Interviewer: The starting design is a 66-residue minibinder against a DUF6922 domain-containing protein from the Parcubacteria group.

Target: MATVPSAVRASLWSYDIASLDLARDKNRIIFNVLNYGADEAVRWLFKTYSRTDIANVIRRTPRSEWSKKSLNFWSLVLKAKPERESRLSAPA

Starting binder: MSDKTKKELKEIAKQALEKMAEWEKDDADSEEREEEEEKELNILLEMMRVYPDEFEEILEEIEEEQ

Structure prediction before any mutation:
């Protein structure tokens, strides 16, 4: 069942939860949970999506969109780094 | 915080990070792995919550050593 836990909904507070789709909105959900989510949301994330999917969000989301602490942590956990500084820059 | 305490936290963090990296192996589909992954992830999350500034320094040191 794709019911979104309340902790995950808290990190998505600006989104229409009723229309959220776990497959369609995968990358958006992953980013917001990694960057803003509490521990419970993070645990749900790793049970819901593959490591590859999660690491790809790190690579494809520009560095400028991340909080520094979240990015430092998750880049070490997943061994991945953003490919670009901002949406307008070329991949490093 | 004392240097001894930071050193102990750093070693705990290094071990948890190494164990989480091992779980990216090709044969990755078991509830047993999910339980062990959650244990190590919780260790790291607790350190970030309880020692946010120290943990940031620890992660930077680990990255430099890697």
């Amino acid at each position: 069942m794709a019911t979104v836990p309340s902790a995950v909904r808290a990190s998505l507070w600006s989104y229409d939860i009723a229309s959220l789709d776990l497959a369609r909105d995968k990358n958006r959900i992953i980013f917001n949970v990694l960057n803003y989510g509490a521990d419970e949301a993070v645990r749900w994330l790793f049970k819901t999506y593959s490591r590859t999917d999660i690491a790809n969000v790190i690579r494809r989301t520009p560095r400028s969109e991340w909080s520094k602490k979240s990015l430092n942590f998750w880049s070490l956990v997943l061994k991945a780094k953003p490919e670009r500084e901002s949406r307008l820059s070329a991949p490093a | 915080m004392s240097d001894k305490t930071k050193k102990e936290l750093k070693e705990i963090a290094k071990q948890a990070l190494e164990k989480m990296a091992e779980w990216e192996k090709d044969d990755a589909d078991s509830e047993e792995r999910e339980e062990e992954e959650e244990k190590e992830l919780n260790i790291l999350l607790e350190m970030m919550r309880v020692y946010p500034d120290e943990f940031e320094e620890i992660l930077e040191e680990i990255e430099e050593e890697q």

How does it sit?

Designer: Every structure and binding outcome here is a prediction, and nothing is measured. The binder's three helices cover a hydrophobic patch that includes the target's Val42, Phe46, Phe73, Trp74, Leu76 and Val77. Binder residues Leu44, Leu45, Met48, Phe55 and Leu59 surround Phe73, and salt bridges line the rim.

Interviewer: Take Glu24→Gln in the binder's first helix, where the glutamate forms a salt bridge with target Arg51.

Designer: Predicted binding hardly moves, so the starting design remains the baseline. Gln24 hydrogen-bonds to the backbone of target Val77 and touches Leu78, while binder Met20 loses its backbone hydrogen bond to Arg51. The gains may offset the losses.

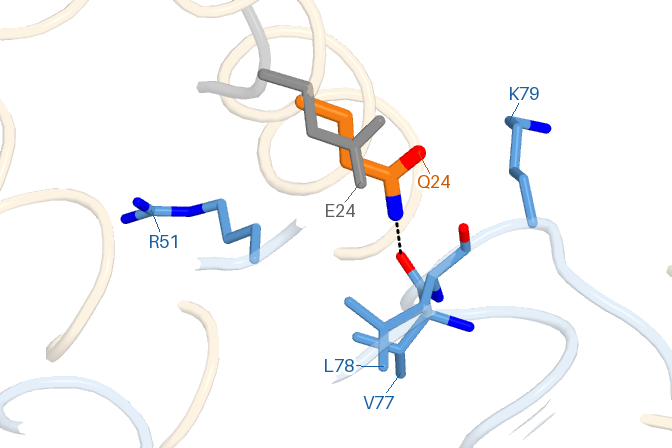
Glu24→Gln, with the old side chain gray, the new one orange, and target Arg51, Val77, Leu78 and Lys79 blue. Only one of the repeated predictions is pictured each time, with dashes for its possible hydrogen bonds; the text counts only contacts that most of the models share.

Interviewer: What about Glu37→Asn? That second-helix glutamate has no lasting contact with the target.

Designer: It leaves predicted binding about level and is not kept. Asparagine finds no regular partner either, which probably explains the indifference.

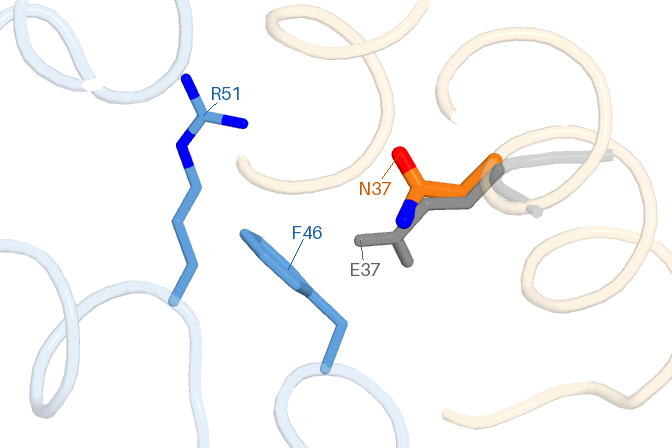
Glu37→Asn, shown with target Phe46 and Arg51.

Interviewer: Phe55→Leu replaces a third-helix ring that rests against target Phe73. What happens?

Designer: Binding is predicted to stay much the same, and the baseline stands. Leucine still meets Phe73, suggesting that an aromatic ring is optional here, although binder Leu17 slips off target Leu76.

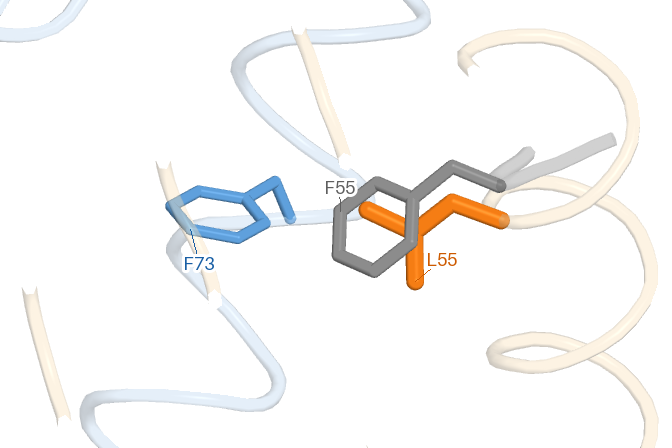
Phe55→Leu beside target Phe73.

Interviewer: And Leu17→Arg + Leu41→Ile? Leu17, in the first helix, covers target Leu76 and Val77. Leu41, in the second, meets target Val42, Phe46 and Trp74.

Designer: This mutant is predicted to diminish binding sharply and is dropped. No reliable bound arrangement emerges. A charge on a hydrophobic surface could be responsible, as could isoleucine's branching near the backbone, but their effects cannot be separated.

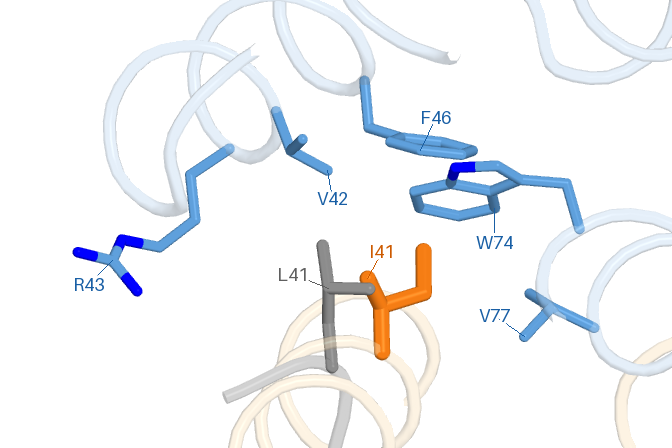
Leu41→Ile among target Val42, Arg43, Phe46, Trp74 and Val77.

Interviewer: Glu37→Arg returns to the second-helix glutamate with no steady partner. How does it fare?

Designer: It is predicted to boost binding, and Arg37 joins the baseline. The contacts don't explain why: arginine has no steady partner either, and binder Leu45 loses touch with target Val42. Since asparagine makes no difference, simply removing the negative charge seems insufficient.

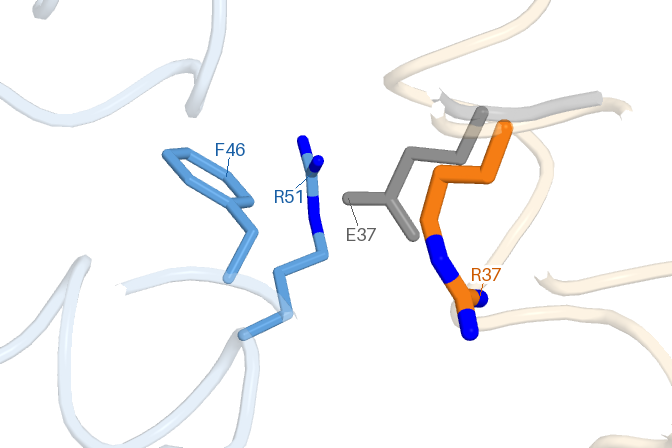
Glu37→Arg, shown with target Phe46 and Arg51.

Interviewer: What does Leu44→Arg do? This second-helix leucine lies against target Phe73.

Designer: Predicted binding diminishes greatly, so leucine stays. The binder can no longer be placed with confidence. A long, charged side chain probably fits poorly in this hydrophobic cluster, where it would have to shed water.

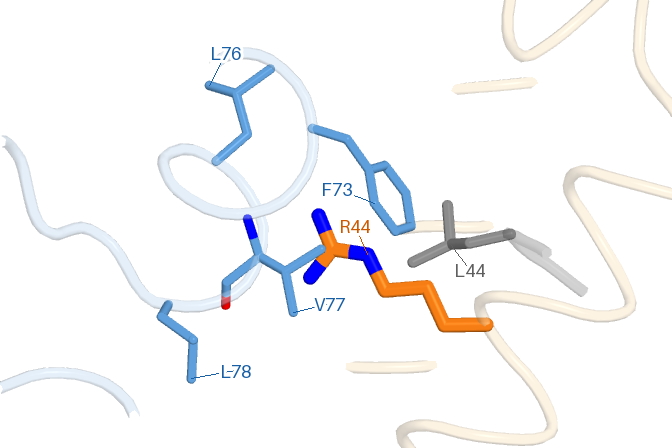
Leu44→Arg laid onto the earlier design's pose, with target Phe73, Leu76, Val77 and Leu78.

Interviewer: How about Leu17→Trp, at the first-helix contact with target Leu76 and Val77?

Designer: The change is predicted to diminish binding steeply and is set aside. Tryptophan hydrogen-bonds to the backbone of target Leu76 and touches Leu76 and Lys79, but gives up Val77. Leucine's fit may matter more than an added hydrogen bond.

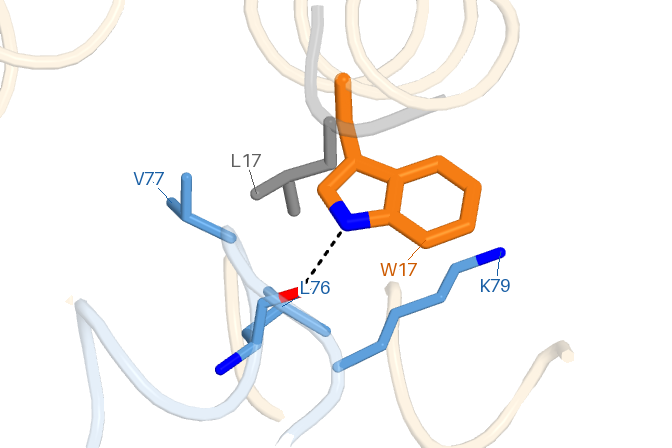
Leu17→Trp with target Leu76, Val77 and Lys79.

Interviewer: Consider Ala21→Gln + Met48→Arg. The first-helix alanine touches target Lys79, and the second-helix methionine touches target Phe73.

Designer: Together they are predicted to boost binding, and both carry forward. Gln21 keeps Lys79 and hydrogen-bonds to the backbone of target Leu76. Arg48 stays against Phe73 and forms a salt bridge with target Asp39, which binder Arg49 relinquishes. Each adds a polar link while preserving packing, a plausible benefit, though neither can be credited alone.

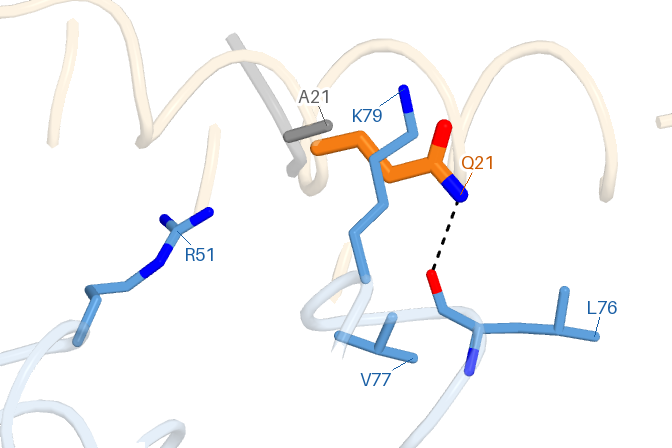
Ala21→Gln with target Arg51, Leu76, Val77 and Lys79.

Interviewer: What of Leu44→Tyr + Leu45→Met + Phe55→Tyr, across the second and third helices? All three old residues contact target Phe73, and Leu45 also reaches target Asp39, Val42 and Trp74.

Designer: Binding is predicted to diminish severely, leaving the baseline as it is. There is no dependable complex to inspect. Larger, more polar tyrosines may crowd the space around Phe73, but any of the three changes could contribute.

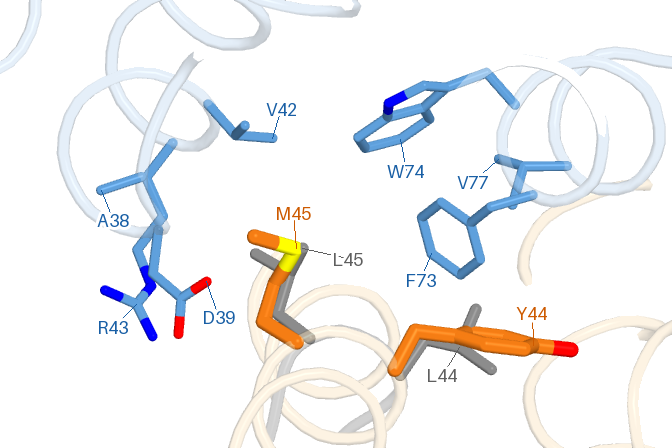
Leu45→Met and Leu44→Tyr, with target residues including Asp39, Val42, Phe73 and Trp74.

Interviewer: And Glu38→Ser + Leu44→Asp + Glu63→Gln? In the second helix, Glu38 pairs with target Lys47 and Leu44 meets target Phe73. In the third, Glu63 leans on target Leu76.

Designer: The combination is predicted to diminish binding heavily and is discarded. Its placement is uncertain. I suspect the aspartate's charge beside Phe73, although removing the Lys47 salt bridge could also hurt.

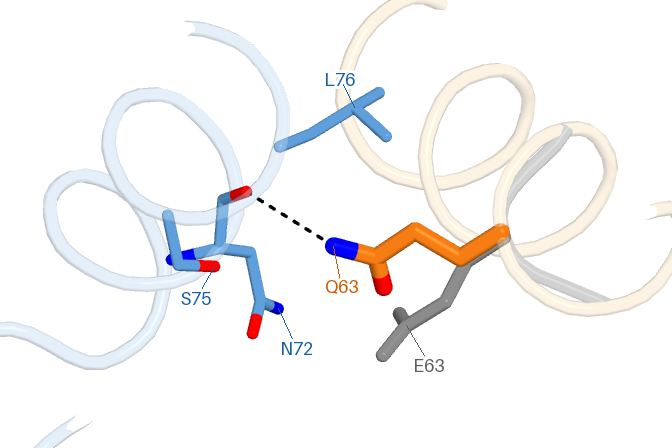
Glu63→Gln near target Asn72, Ser75 and Leu76.

Interviewer: How does Glu24→Gln + Leu59→Val compare? Glu24 has no stable contact in this baseline, while third-helix Leu59 spans target Phe73 and Leu76.

Designer: Predicted binding is essentially unchanged, and neither is adopted. Gln24 touches target Arg51 and Leu78, and Val59 adds target Asn72 to leucine's partners. Binder Ile62 reaches Leu76, but binder Leu45 leaves Phe73, so the packing seems to shift without improving.

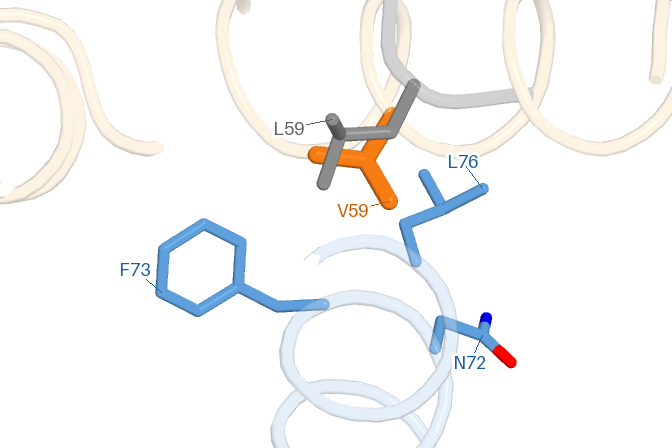
Leu59→Val with target Asn72, Phe73 and Leu76.

Interviewer: Glu63→Ala shortens the third-helix side chain resting on target Leu76. What follows?

Designer: The prediction is a tie, and the baseline holds. Alanine only grazes Leu76, and binder Leu45 loses target Trp74. The glutamate's contact appears to contribute little.

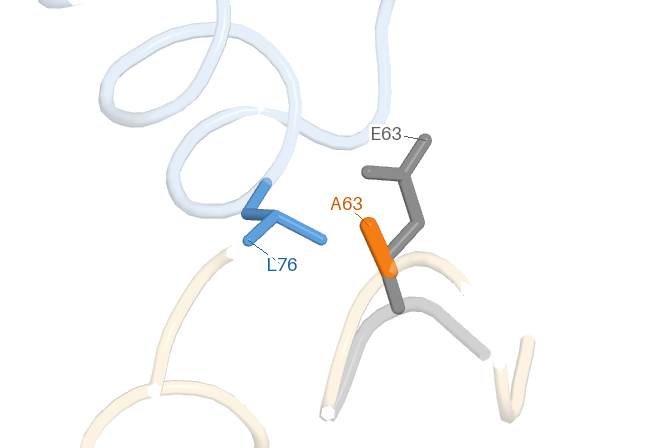
Glu63→Ala beside target Leu76.

Interviewer: What about Lys25→Glu + Leu59→Val? First-helix Lys25 has no regular partner, and Leu59 sits against target Phe73 and Leu76.

Designer: No appreciable shift in binding is predicted, so both are left behind. Glu25 stays unengaged. Valine again adds target Asn72, with binder Ile62 gaining Leu76 and binder Leu45 losing Phe73. It looks like the same even trade.

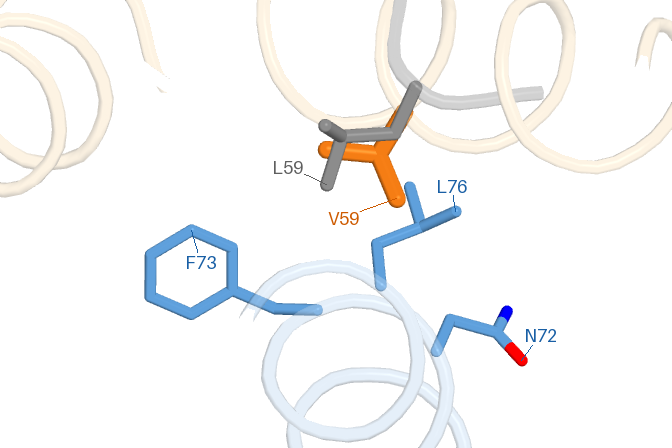
Leu59→Val, shown against target Asn72, Phe73 and Leu76.

Interviewer: And Glu64→Ala, at a third-helix position with no persistent target contact?

Designer: Expected binding stays about where it is, as does the baseline. Alanine doesn't engage the target either, probably because the position lies outside the interface.

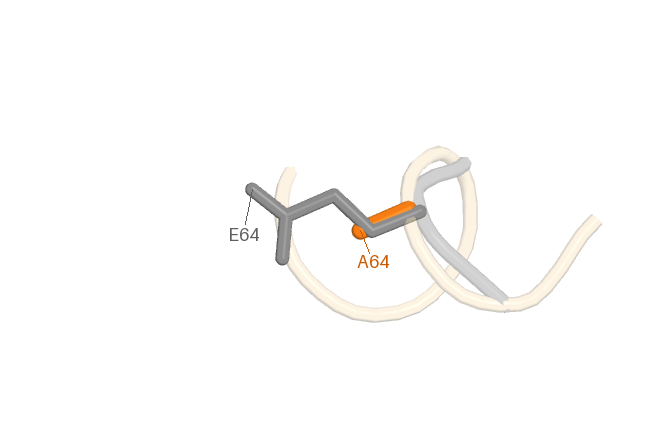
Glu64→Ala, with no target residue close enough to draw.

Interviewer: Take Leu44→Ala + Leu59→Ile + Glu63→Asn. On the target, Leu44 touches Phe73, Leu59 touches Phe73 and Leu76, and Glu63 touches Leu76.

Designer: This mutant is predicted to boost binding and becomes the baseline. Ala44 still meets Phe73, Ile59 adds target Asn72, and Asn63 just brushes Leu76. Elsewhere, binder Leu17 shifts from Leu76 to Phe73, binder Gln21 settles against Leu76, and binder Asp26 gains a backbone hydrogen bond to target Arg51. A smaller residue at 44 may let the helices seat more snugly, but that change is not isolated.

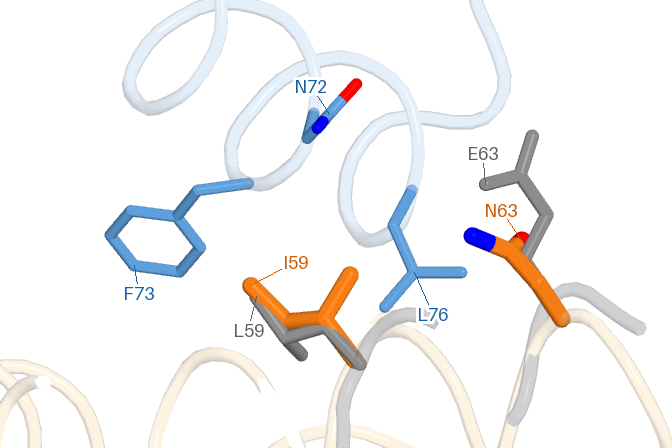
Leu59→Ile and Glu63→Asn with target Asn72, Phe73 and Leu76.

Interviewer: What comes of Met20→Val + Ala44→Trp + Asn63→Trp? First-helix Met20 contacts target Val77, Ala44 meets target Phe73, and Asn63 skims target Leu76.

Designer: It is predicted to diminish binding by a wide margin and is not kept. Trp44 contacts Phe73 and Val77, while Trp63 touches target Ser75 and Leu76 and hydrogen-bonds to the backbone of Asn72. However, Val20 disengages, and binder Leu17 trades Phe73 and Val77 for Leu76. The bulk at 44 may displace the first helix, though shortening Met20 could matter too.

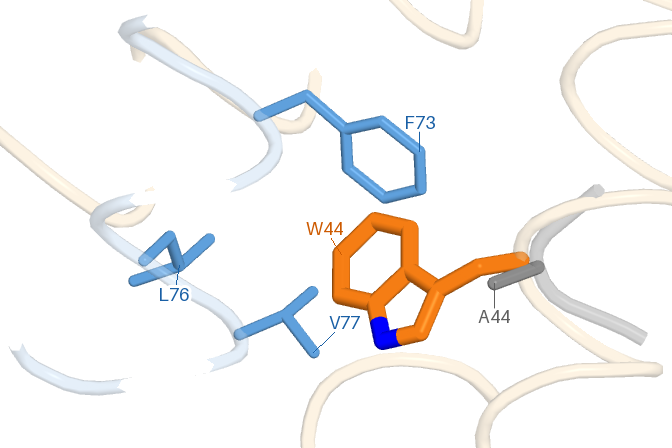
Ala44→Trp with target Phe73, Leu76 and Val77.

Interviewer: Which design comes out best overall?

Designer: The one carrying Ala21→Gln + Glu37→Arg + Leu44→Ala + Met48→Arg + Leu59→Ile + Glu63→Asn. The set is predicted to boost binding greatly over the start, and the interface is modelled with confidence.

Final binder: MSDKTKKELKEIAKQALEKMQEWEKDDADSEEREEEREKELNIALEMRRVYPDEFEEIIEEINEEQ

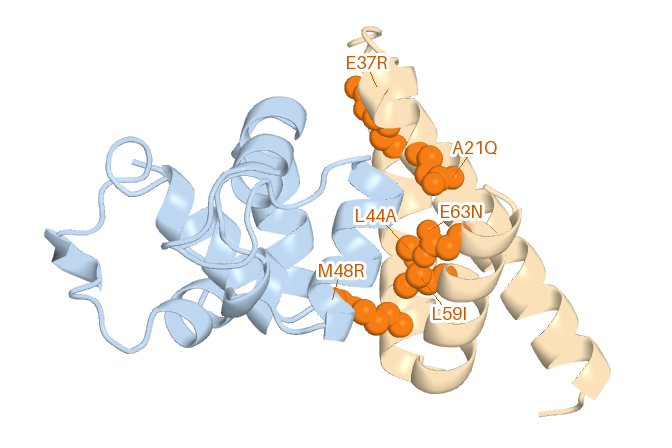
The whole final complex, with the target pale blue, the binder pale orange and side chains that differ from the start as orange spheres.

Interviewer: So what does this target want from a binder?

Designer: The predictions favor closely fitted hydrophobic cover over the target's Phe73, Leu76 and Val77, supplied by binder Leu17, Met20, Ala44, Leu45, Phe55, Ile59 and Ile62. Binder Leu41 extends that cover to target Phe46 and Trp74. Leucine appears to serve at 55, and valine at 59.

Around the edge, they favor polar side chains with partners: binder Gln21 at the backbone of target Leu76, binder Glu38 at target Lys47, and binder Arg48 and Arg49 at target Asp39. Arginine is favored at binder position 37 for unclear reasons, since it ends up against the target's like-charged Arg51. Binder positions 24, 25, 63 and 64 tolerate at least some substitution.

The predictions argue against tryptophan at binder position 17 and arginine at 44. Every mutant with a charged or aromatic residue at 44 fares much worse, although only arginine appears alone. Modest nonpolar side chains look safest at both positions, and extra contacts from a bulky replacement do not necessarily boost predicted binding.